A tryptophan set among aliphatic and aromatic side chains marks the binding site on the target, an N-acetyltransferase from Eubacteriales. The starting binder is an 85-residue minibinder with three helices. All structures and changes in binding described here are computed predictions, not measurements.

Target sequence: MNSQRSTVRIKKETLEGDYMVRALRSKDLESVMEIWRNTNIQAHSFITEDYWNNNYNLVKEILPQAEVYIYETKGRIQGFIGIDSGYIAGLFVLQEEQSKGVGQALVEVVKEQYNQLSLKVYEKNIKAISFYKKQGFNKQSKAIDESTGEVEIFMVWEK

Starting binder sequence: SEEEKEELNELMKEIEELGKYILKSAKEALKNGEISEEVFKEILRSLLYIFFMGIPQKEKISPKFARKILKTLEELKKELEEKKQ

Computed backbone of the complex, before any changes:
Amino acid sequence: MNSQRSTVRIKKETLEGDYMVRALRSKDLESVMEIWRNTNIQAHSFITEDYWNNNYNLVKEILPQAEVYIYETKGRIQGFIGIDSGYIAGLFVLQEEQSKGVGQALVEVVKEQYNQLSLKVYEKNIKAISFYKKQGFNKQSKAIDESTGEVEIFMVWEK
Amino acid sequence: SEEEKEELNELMKEIEELGKYILKSAKEALKNGEISEEVFKEILRSLLYIFFMGIPQKEKISPKFARKILKTLEELKKELEEKKQ
């Protein structure tokens, strides 16, 4: 099982260059953690930067227990996807790399590992819903997220 | 909103401290043979879901959400203590 998830899967864009989607390895931890920290500092300005900085080591220590795949070009990580038993817990793509197929490539690798995938996305996030529909996910149900008051859509893909 | 921001950051500090405590306690419990490797991995996966994915992916982090996270972490701490031999 771990050896199959560690198998490098290369999907080369037809026009511009090489990329690689592969399982997270210990050598990637600093890069993923830097992306995690910097993205969250910018996304959550209401929270002090100290929170993200102080939790860096905690998250880095537990991250090797996660099922994570990374997208890499020219030695730089452009995005990653986290899975929890078929649930897509997070999909991170650097803003400048969005709409360049990074998310699609990450989802495709995970589809090879599972017969079913699921996720939640806010109903108002039209771009995310459209993206996952294009990847073959379908709306299954919706519910109000009590902490935000926003409607969340539960989406499922089956092989 | 300044009062809400201050409350939130106090709660986030409590979350940080509790998460670190649980990880430290789980590591010690594993080292001392009080929990199995399987139980240890379950605790880490729960912490991972909360810290790496759950909190960061939340569109709006509010004091209400932070209090729910604290409650979840307290339950995880209690579960760890109950599983010790």
């Amino acid at each position: 099982m771990n050896s199959q998830r560690s198998t490098v899967r290369i999907k080369k864009e037809t026009l511009e260059g090489d990329y690689m989607v592969r399982a997270l390895r210990s050598k990637d931890l600093e890069s993923v953690m830097e992306i995690w920290r910097n993205t969250n500092i910018q996304a959550h300005s209401f929270i002090t930067e100290d929170y993200w900085n102080n939790n860096y080591n905690l998250v880095k220590e537990i991250l090797p227990q996660a099922e994570v795949y990374i997208y890499e070009t020219k030695g730089r990580i452009q995005g990653f996807i986290g899975i929890d038993s078929g649930y897509i817990a997070g999909l991170f793509v650097l803003q400048e790399e969005q709409s360049k197929g990074v998310g699609q490539a990450l989802v495709e690798v995970v589809k090879e590992q599972y017969n079913q995938l699921s996720l939640k996305v806010y109903e108002k996030n039209i771009k995310a819903i459209s993206f996952y529909k294009k990847q073959g996910f379908n709306k299954q149900s919706k519910a109000i997220d009590e902490s935000t008051g926003e409607v969340e859509i539960f989406m499922v893909w089956e092989k | 909103s300044e009062e809400e921001k201050e409350e939130l950051n106090e709660l986030m500090k409590e979350i940080e401290e509790l998460g670190k405590y649980i990880l430290k306690s789980a590591k010690e419990a594993l080292k001392n043979g009080e929990i199995s490797e399987e139980v240890f991995k379950e605790i880490l996966r729960s912490l991972l879901y909360i810290f790496f994915m759950g909190i960061p992916q939340k569109e709006k982090i509010s004091p209400k959400f932070a209090r729910k996270i604290l409650k979840t972490l307290e339950e995880l701490k209690k579960e760890l203590e109950e599983k010790k031999q």

Each mutant is built from and compared with the parent sequence, the best design up to that point. Target residues are identified as such, and all others belong to the binder.

L23M is predicted to be neutral for binding. In helix 1, L23 rests against target L58 and I62. Methionine keeps both contacts and also reaches target E61, without evident benefit, so leucine stays.

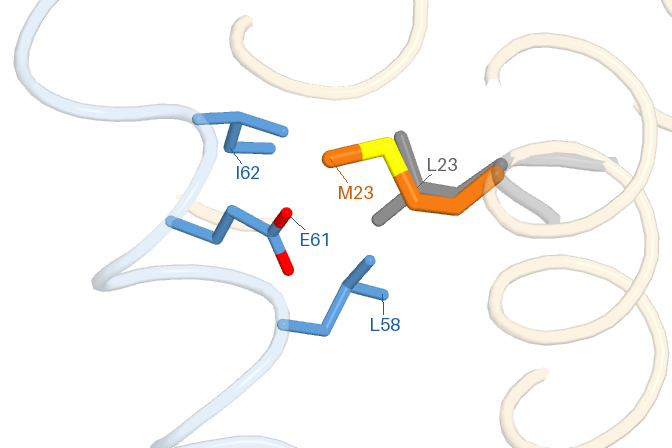
L23M beside target L58, E61 and I62, with the old side chain in gray, the new one in orange and target residues in blue. These views use one predicted model apiece and draw its polar contacts as dashes; the text counts only contacts that most of the models share.

The E4K+K41Q mutant, modelled with the target, is seemingly no different as a binder. Position 4 in helix 1 loses a marginal contact with target F46, while position 41 in helix 2 goes from grazing target Q65 to hydrogen bonding with it. E16 loses its hydrogen bond to target N54. Neither mutation is kept.

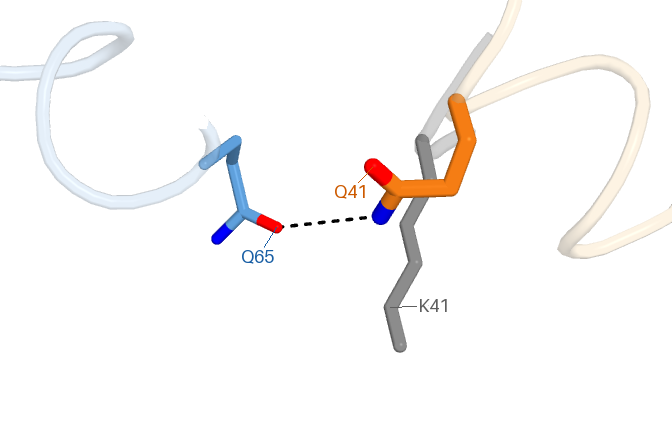
K41Q beside target Q65.

Per the model, K27H probably leaves recognition of the target intact. A salt bridge from helix 1 to target E61 becomes a hydrogen bond, suggesting that a full positive charge is dispensable here. The parent sequence is unchanged.

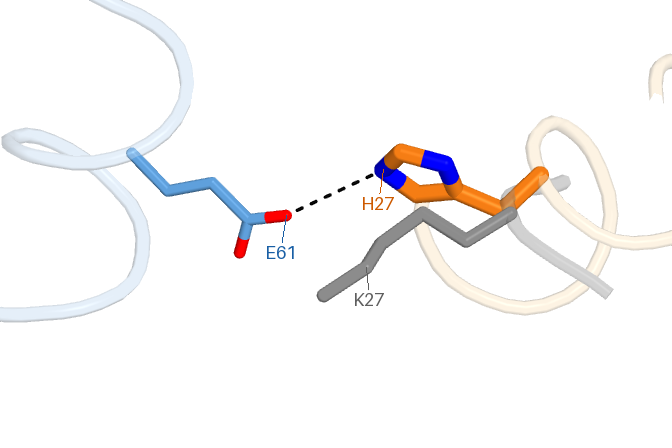
K27H beside target E61.

K20H+M53R seems to hurt predicted binding and is discarded. In helix 1, H20 exchanges a hydrogen bond to the backbone of target N54 for contact with target L58. In helix 2, M53 lies against target A89, whereas arginine reaches target Y122 and pairs with target E152. The binder shifts, and P56 loses contact with target W36 and N40. The new salt bridge may come at the expense of the overall fit, although the two mutations are not separated.

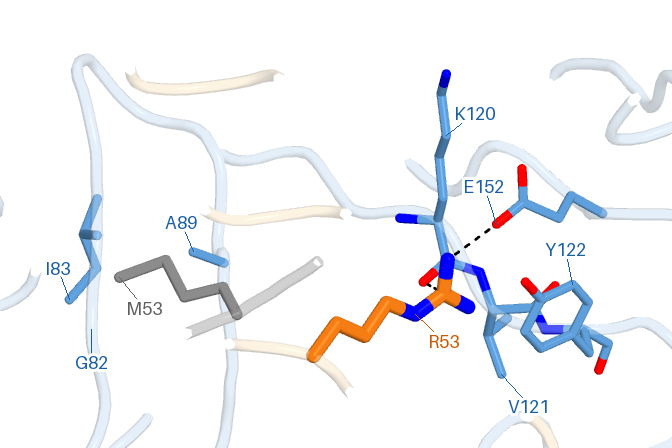
M53R among target residues including A89, Y122 and E152.

M53H is predicted to be strongly unfavorable for binding. Histidine replaces methionine's nonpolar contact with hydrogen bonds to target E152 and the backbone of target A89 and K120. The binder again shifts, and helix 1 loses hydrogen bonds to target F46 and N54. Polar side chains at 53 appear to find partners that draw the binder out of place. Methionine is retained.

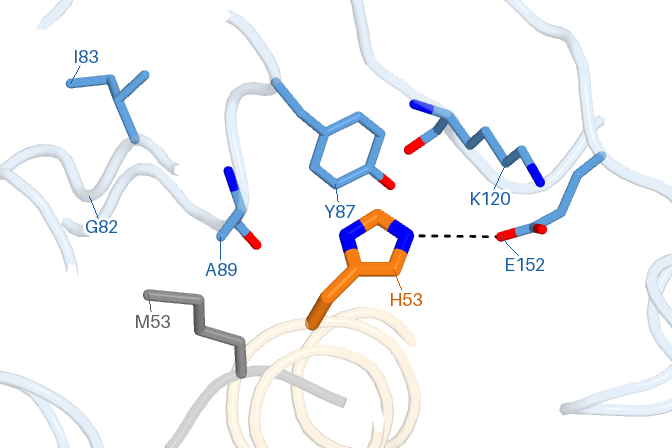
M53H among target residues including A89, K120 and E152.

Modelled in the complex, L23F+F52A is seemingly a stronger binder and becomes the parent sequence. F23 adds target E61 to leucine's contacts with target L58 and I62. In helix 2, A52 gives up the ring's contacts with target W36, V59, L63 and F80 but keeps the backbone hydrogen bond to that tryptophan. The larger residue at 23 may cover the target helix better, or the smaller one at 52 may relieve crowding; neither can be credited alone.

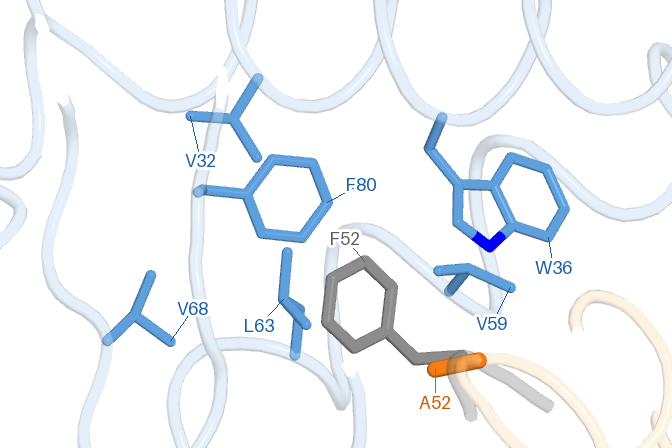
F52A facing target residues including W36, V59, L63 and F80.

The model indicates that Y49P probably preserves target recognition. Y49 in helix 2 hydrogen bonds to target D84 and touches target Y87 and A89, while proline makes no lasting contact and generally strains helices. New contacts from A52 to target I62 and from M53 to target G82 may compensate. The mutation is not adopted.

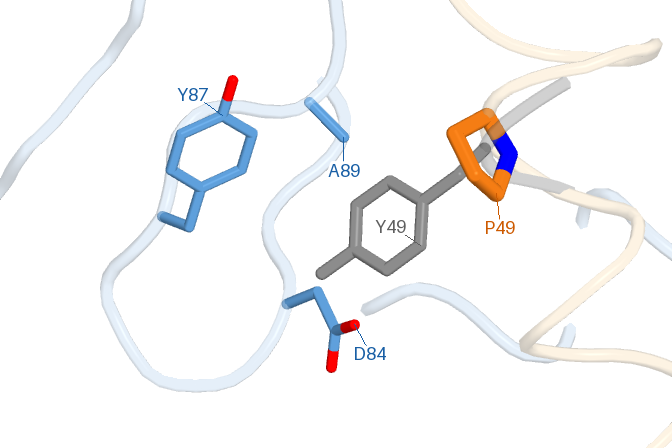
Y49P near target D84, Y87 and A89.

K64N seems binding-neutral in the prediction and is not kept. This helix 3 residue leaves target T148 and only brushes target S147. Nearby, K58 switches its salt bridge from target E150 to target D145, which K68 releases, suggesting that these charge pairs are interchangeable.

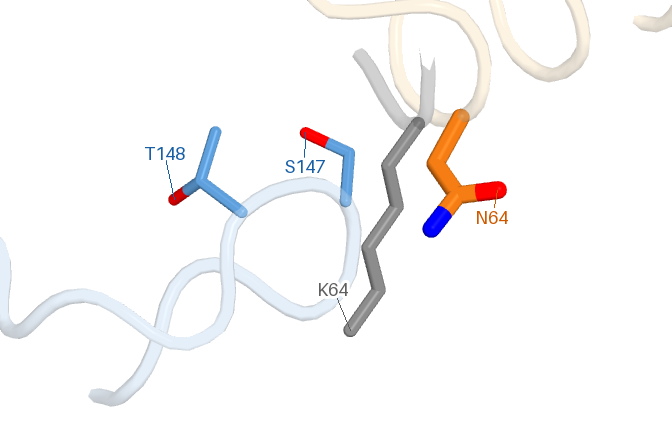
K64N beside target S147 and T148.

G19D+F23Y is computed to be highly unfavorable for binding and is discarded. Y23 keeps the phenylalanine's contacts and adds a hydrogen bond to target E61. One helical turn away, D19 presses against target L58, which glycine scarcely reaches, and helix 1 loses contacts with target T48 and N55. Placing a carboxylate against leucine is a plausible cost, but the tyrosine hydroxyl may also contribute.

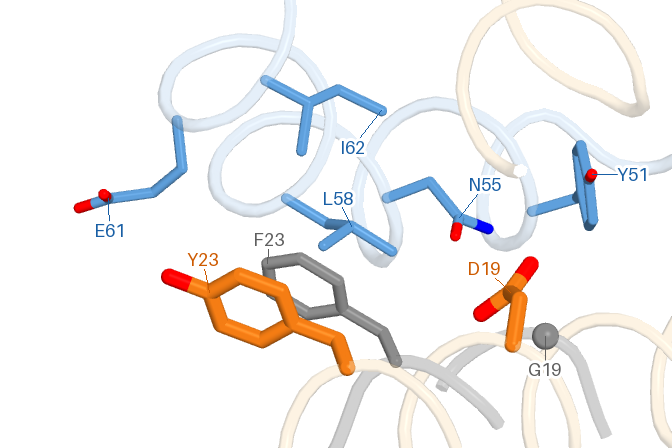
G19D+F23Y with target Y51, N55, L58, E61 and I62.

The modelled M53F+S62T mutant appears to bind more strongly and becomes the parent sequence. F53 keeps methionine's contacts with target A89 and F92, leaves target G90, and reaches target L63 and G82. In the loop after helix 2, T62 hydrogen bonds to the backbone of target S147, where serine has no stable partner. A nonpolar ring suiting this hydrophobic pocket would agree with the arginine and histidine results, though threonine may share the credit.

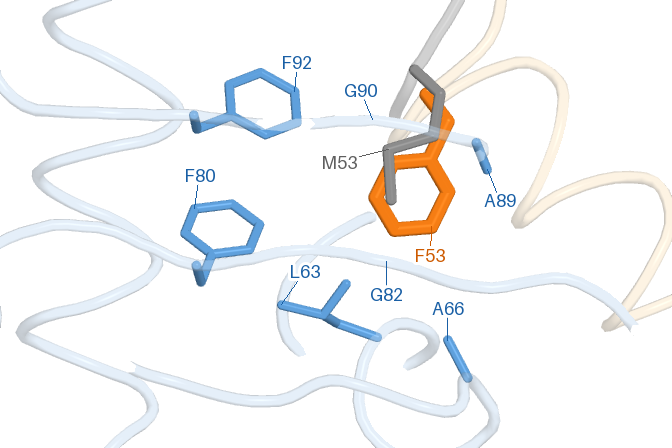
M53F among target residues including L63, G82, A89 and F92.

According to the model, R45K+F65Y probably leaves recognition unchanged. K45 in helix 2 preserves the salt bridge to target D84 but lacks arginine's hydrogen bond to target S85. In helix 3, either ring at 65 lies against target S147. Neither conservative mutation is carried forward.

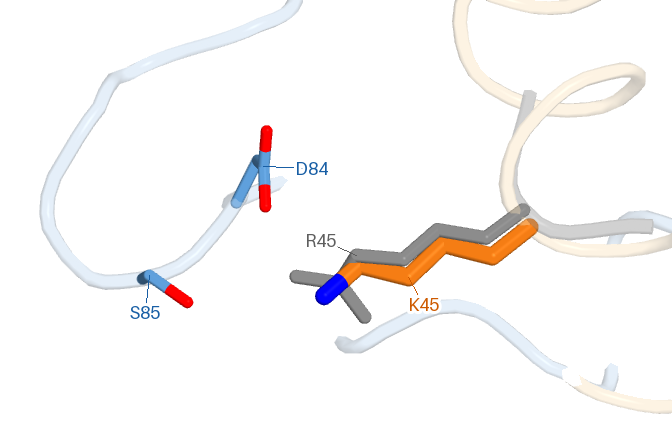
R45K beside target D84 and S85.

I61V seems to make no difference to predicted binding. The shorter loop side chain keeps contact with target I47 and loses target H44, while K60 approaches both target E150 and the like-charged target K124. Isoleucine stays.

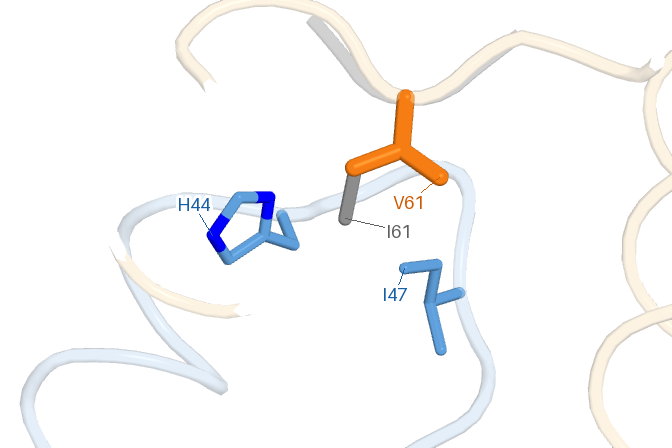
I61V beside target H44 and I47.

L48A+Y49F is expected to be neutral for binding and is not adopted. In helix 2, L48 touches target I62, L63, Q65 and A66, of which alanine retains only the isoleucine. F49 stays against target D84 and A89 and adds target Y87, but loses tyrosine's hydrogen bond to the backbone of target I83.

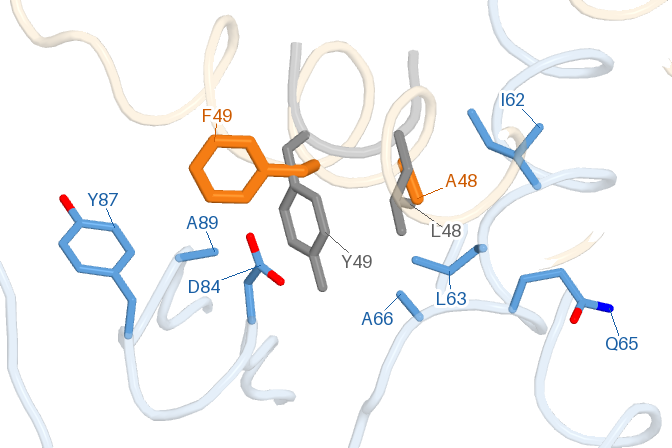
L48A+Y49F with target residues including I62, Q65, D84 and A89.

L48A alone, modelled with the target, seemingly gives a stronger binder and becomes the parent sequence. Alanine again touches only target I62, but K41 and R45 gain contact with target Q65, and L44 with target I62. Less bulk may let helix 2 settle closer. Comparison with the preceding mutant implies that Y49F cancels this gain, perhaps by removing the bond to target I83, which had not yet formed when Y49P was tolerated.

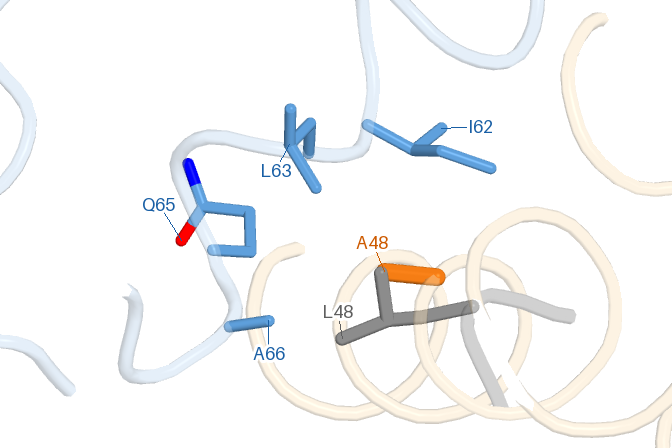
L48A facing target I62, L63, Q65 and A66.

Per the model, R45T+P56V probably impairs recognition of the target, and the pair is dropped. T45 loses arginine's hydrogen bond to the backbone of target Q65 and hardly meets that residue. K41 also separates from target Q65, and L44 and L47 from target I62. At the end of helix 2, V56 retains proline's contacts with target W36, N40, H44, W52 and F92, so the contacts do not explain any cost from valine.

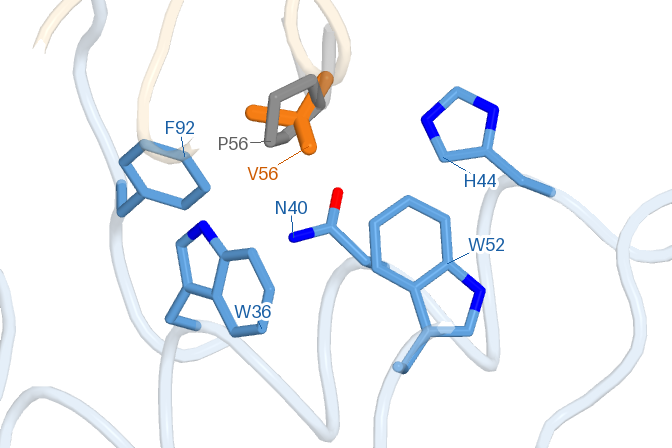
P56V among target W36, N40, H44, W52 and F92.

A48I+E59H seems to weaken computed binding and is not kept. I48 reaches beyond target I62 to target Q65 and A66, while K41, L44 and R45 lose the contacts gained with alanine, consistent with bulk holding the helix away. In the loop, H59 stays against target Y122 but trades hydrogen bonds to that residue's backbone and to target N125 for one to target E150. Either mutation could be responsible.

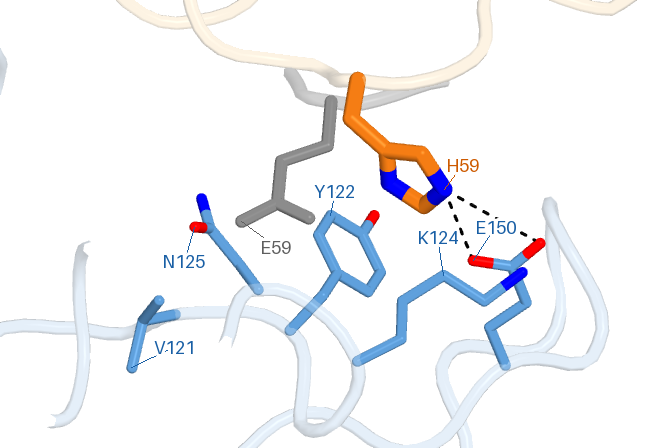
E59H near target residues including Y122, N125 and E150.

R45S is predicted to be neutral for binding. Like arginine, serine touches target Q65 and hydrogen bonds to its backbone, suggesting that neither length nor charge is essential here. The parent sequence stands.

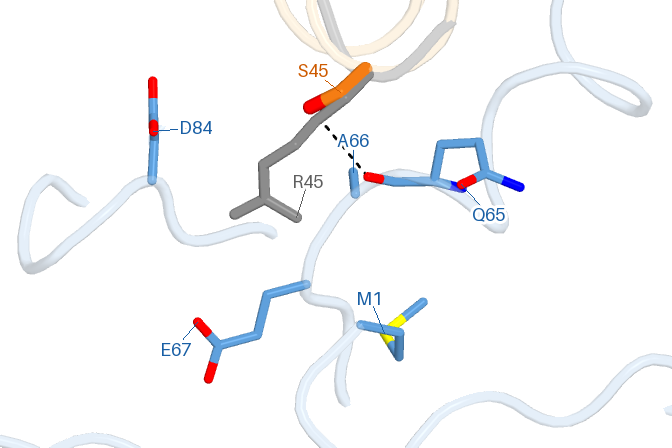
R45S near target residues including Q65, E67 and D84.

The best design overall is L23F+L48A+F52A+M53F+S62T. Its interface is modelled with confidence, and it is predicted to bind far better than the starting design.

Final binder sequence: SEEEKEELNELMKEIEELGKYIFKSAKEALKNGEISEEVFKEILRSLAYIFAFGIPQKEKITPKFARKILKTLEELKKELEEKKQ

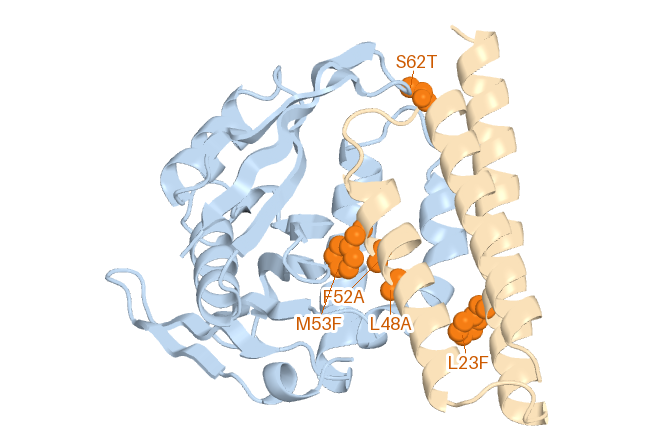
The final complex, with the target in pale blue, the binder in pale orange and side chains that differ from the start as orange spheres.

The predictions favor an interface centered on helix 2, with large and small side chains in distinct places. F53 fills the pocket lined by target L63, V68, F80, A89 and F92, P56 sits against target W36 and W52, and Y49 hydrogen bonds to the target backbone. Alanine is favored at 48, facing target I62. Alanine at 52 and phenylalanine at 23 are supported as a pair, as are F53 and a hydrogen-bonding threonine at 62. Helix 1 adds nonpolar contacts from L8 and M12 to target I47, and E59 ties the loop to target Y122 and N125.

Positions 4, 27, 41, 61, 64 and 65 tolerate the substitutions tried, and 45 accepts lysine or serine. The predictions disfavor polar or charged residues at 53 and bulk at 48. With less certainty about the individual mutations, they also argue against aspartate at 19 combined with tyrosine at 23, threonine at 45 combined with valine at 56, and histidine at 59. Against this target, a close fit of the helices appears to count for more than an added hydrogen bond or salt bridge.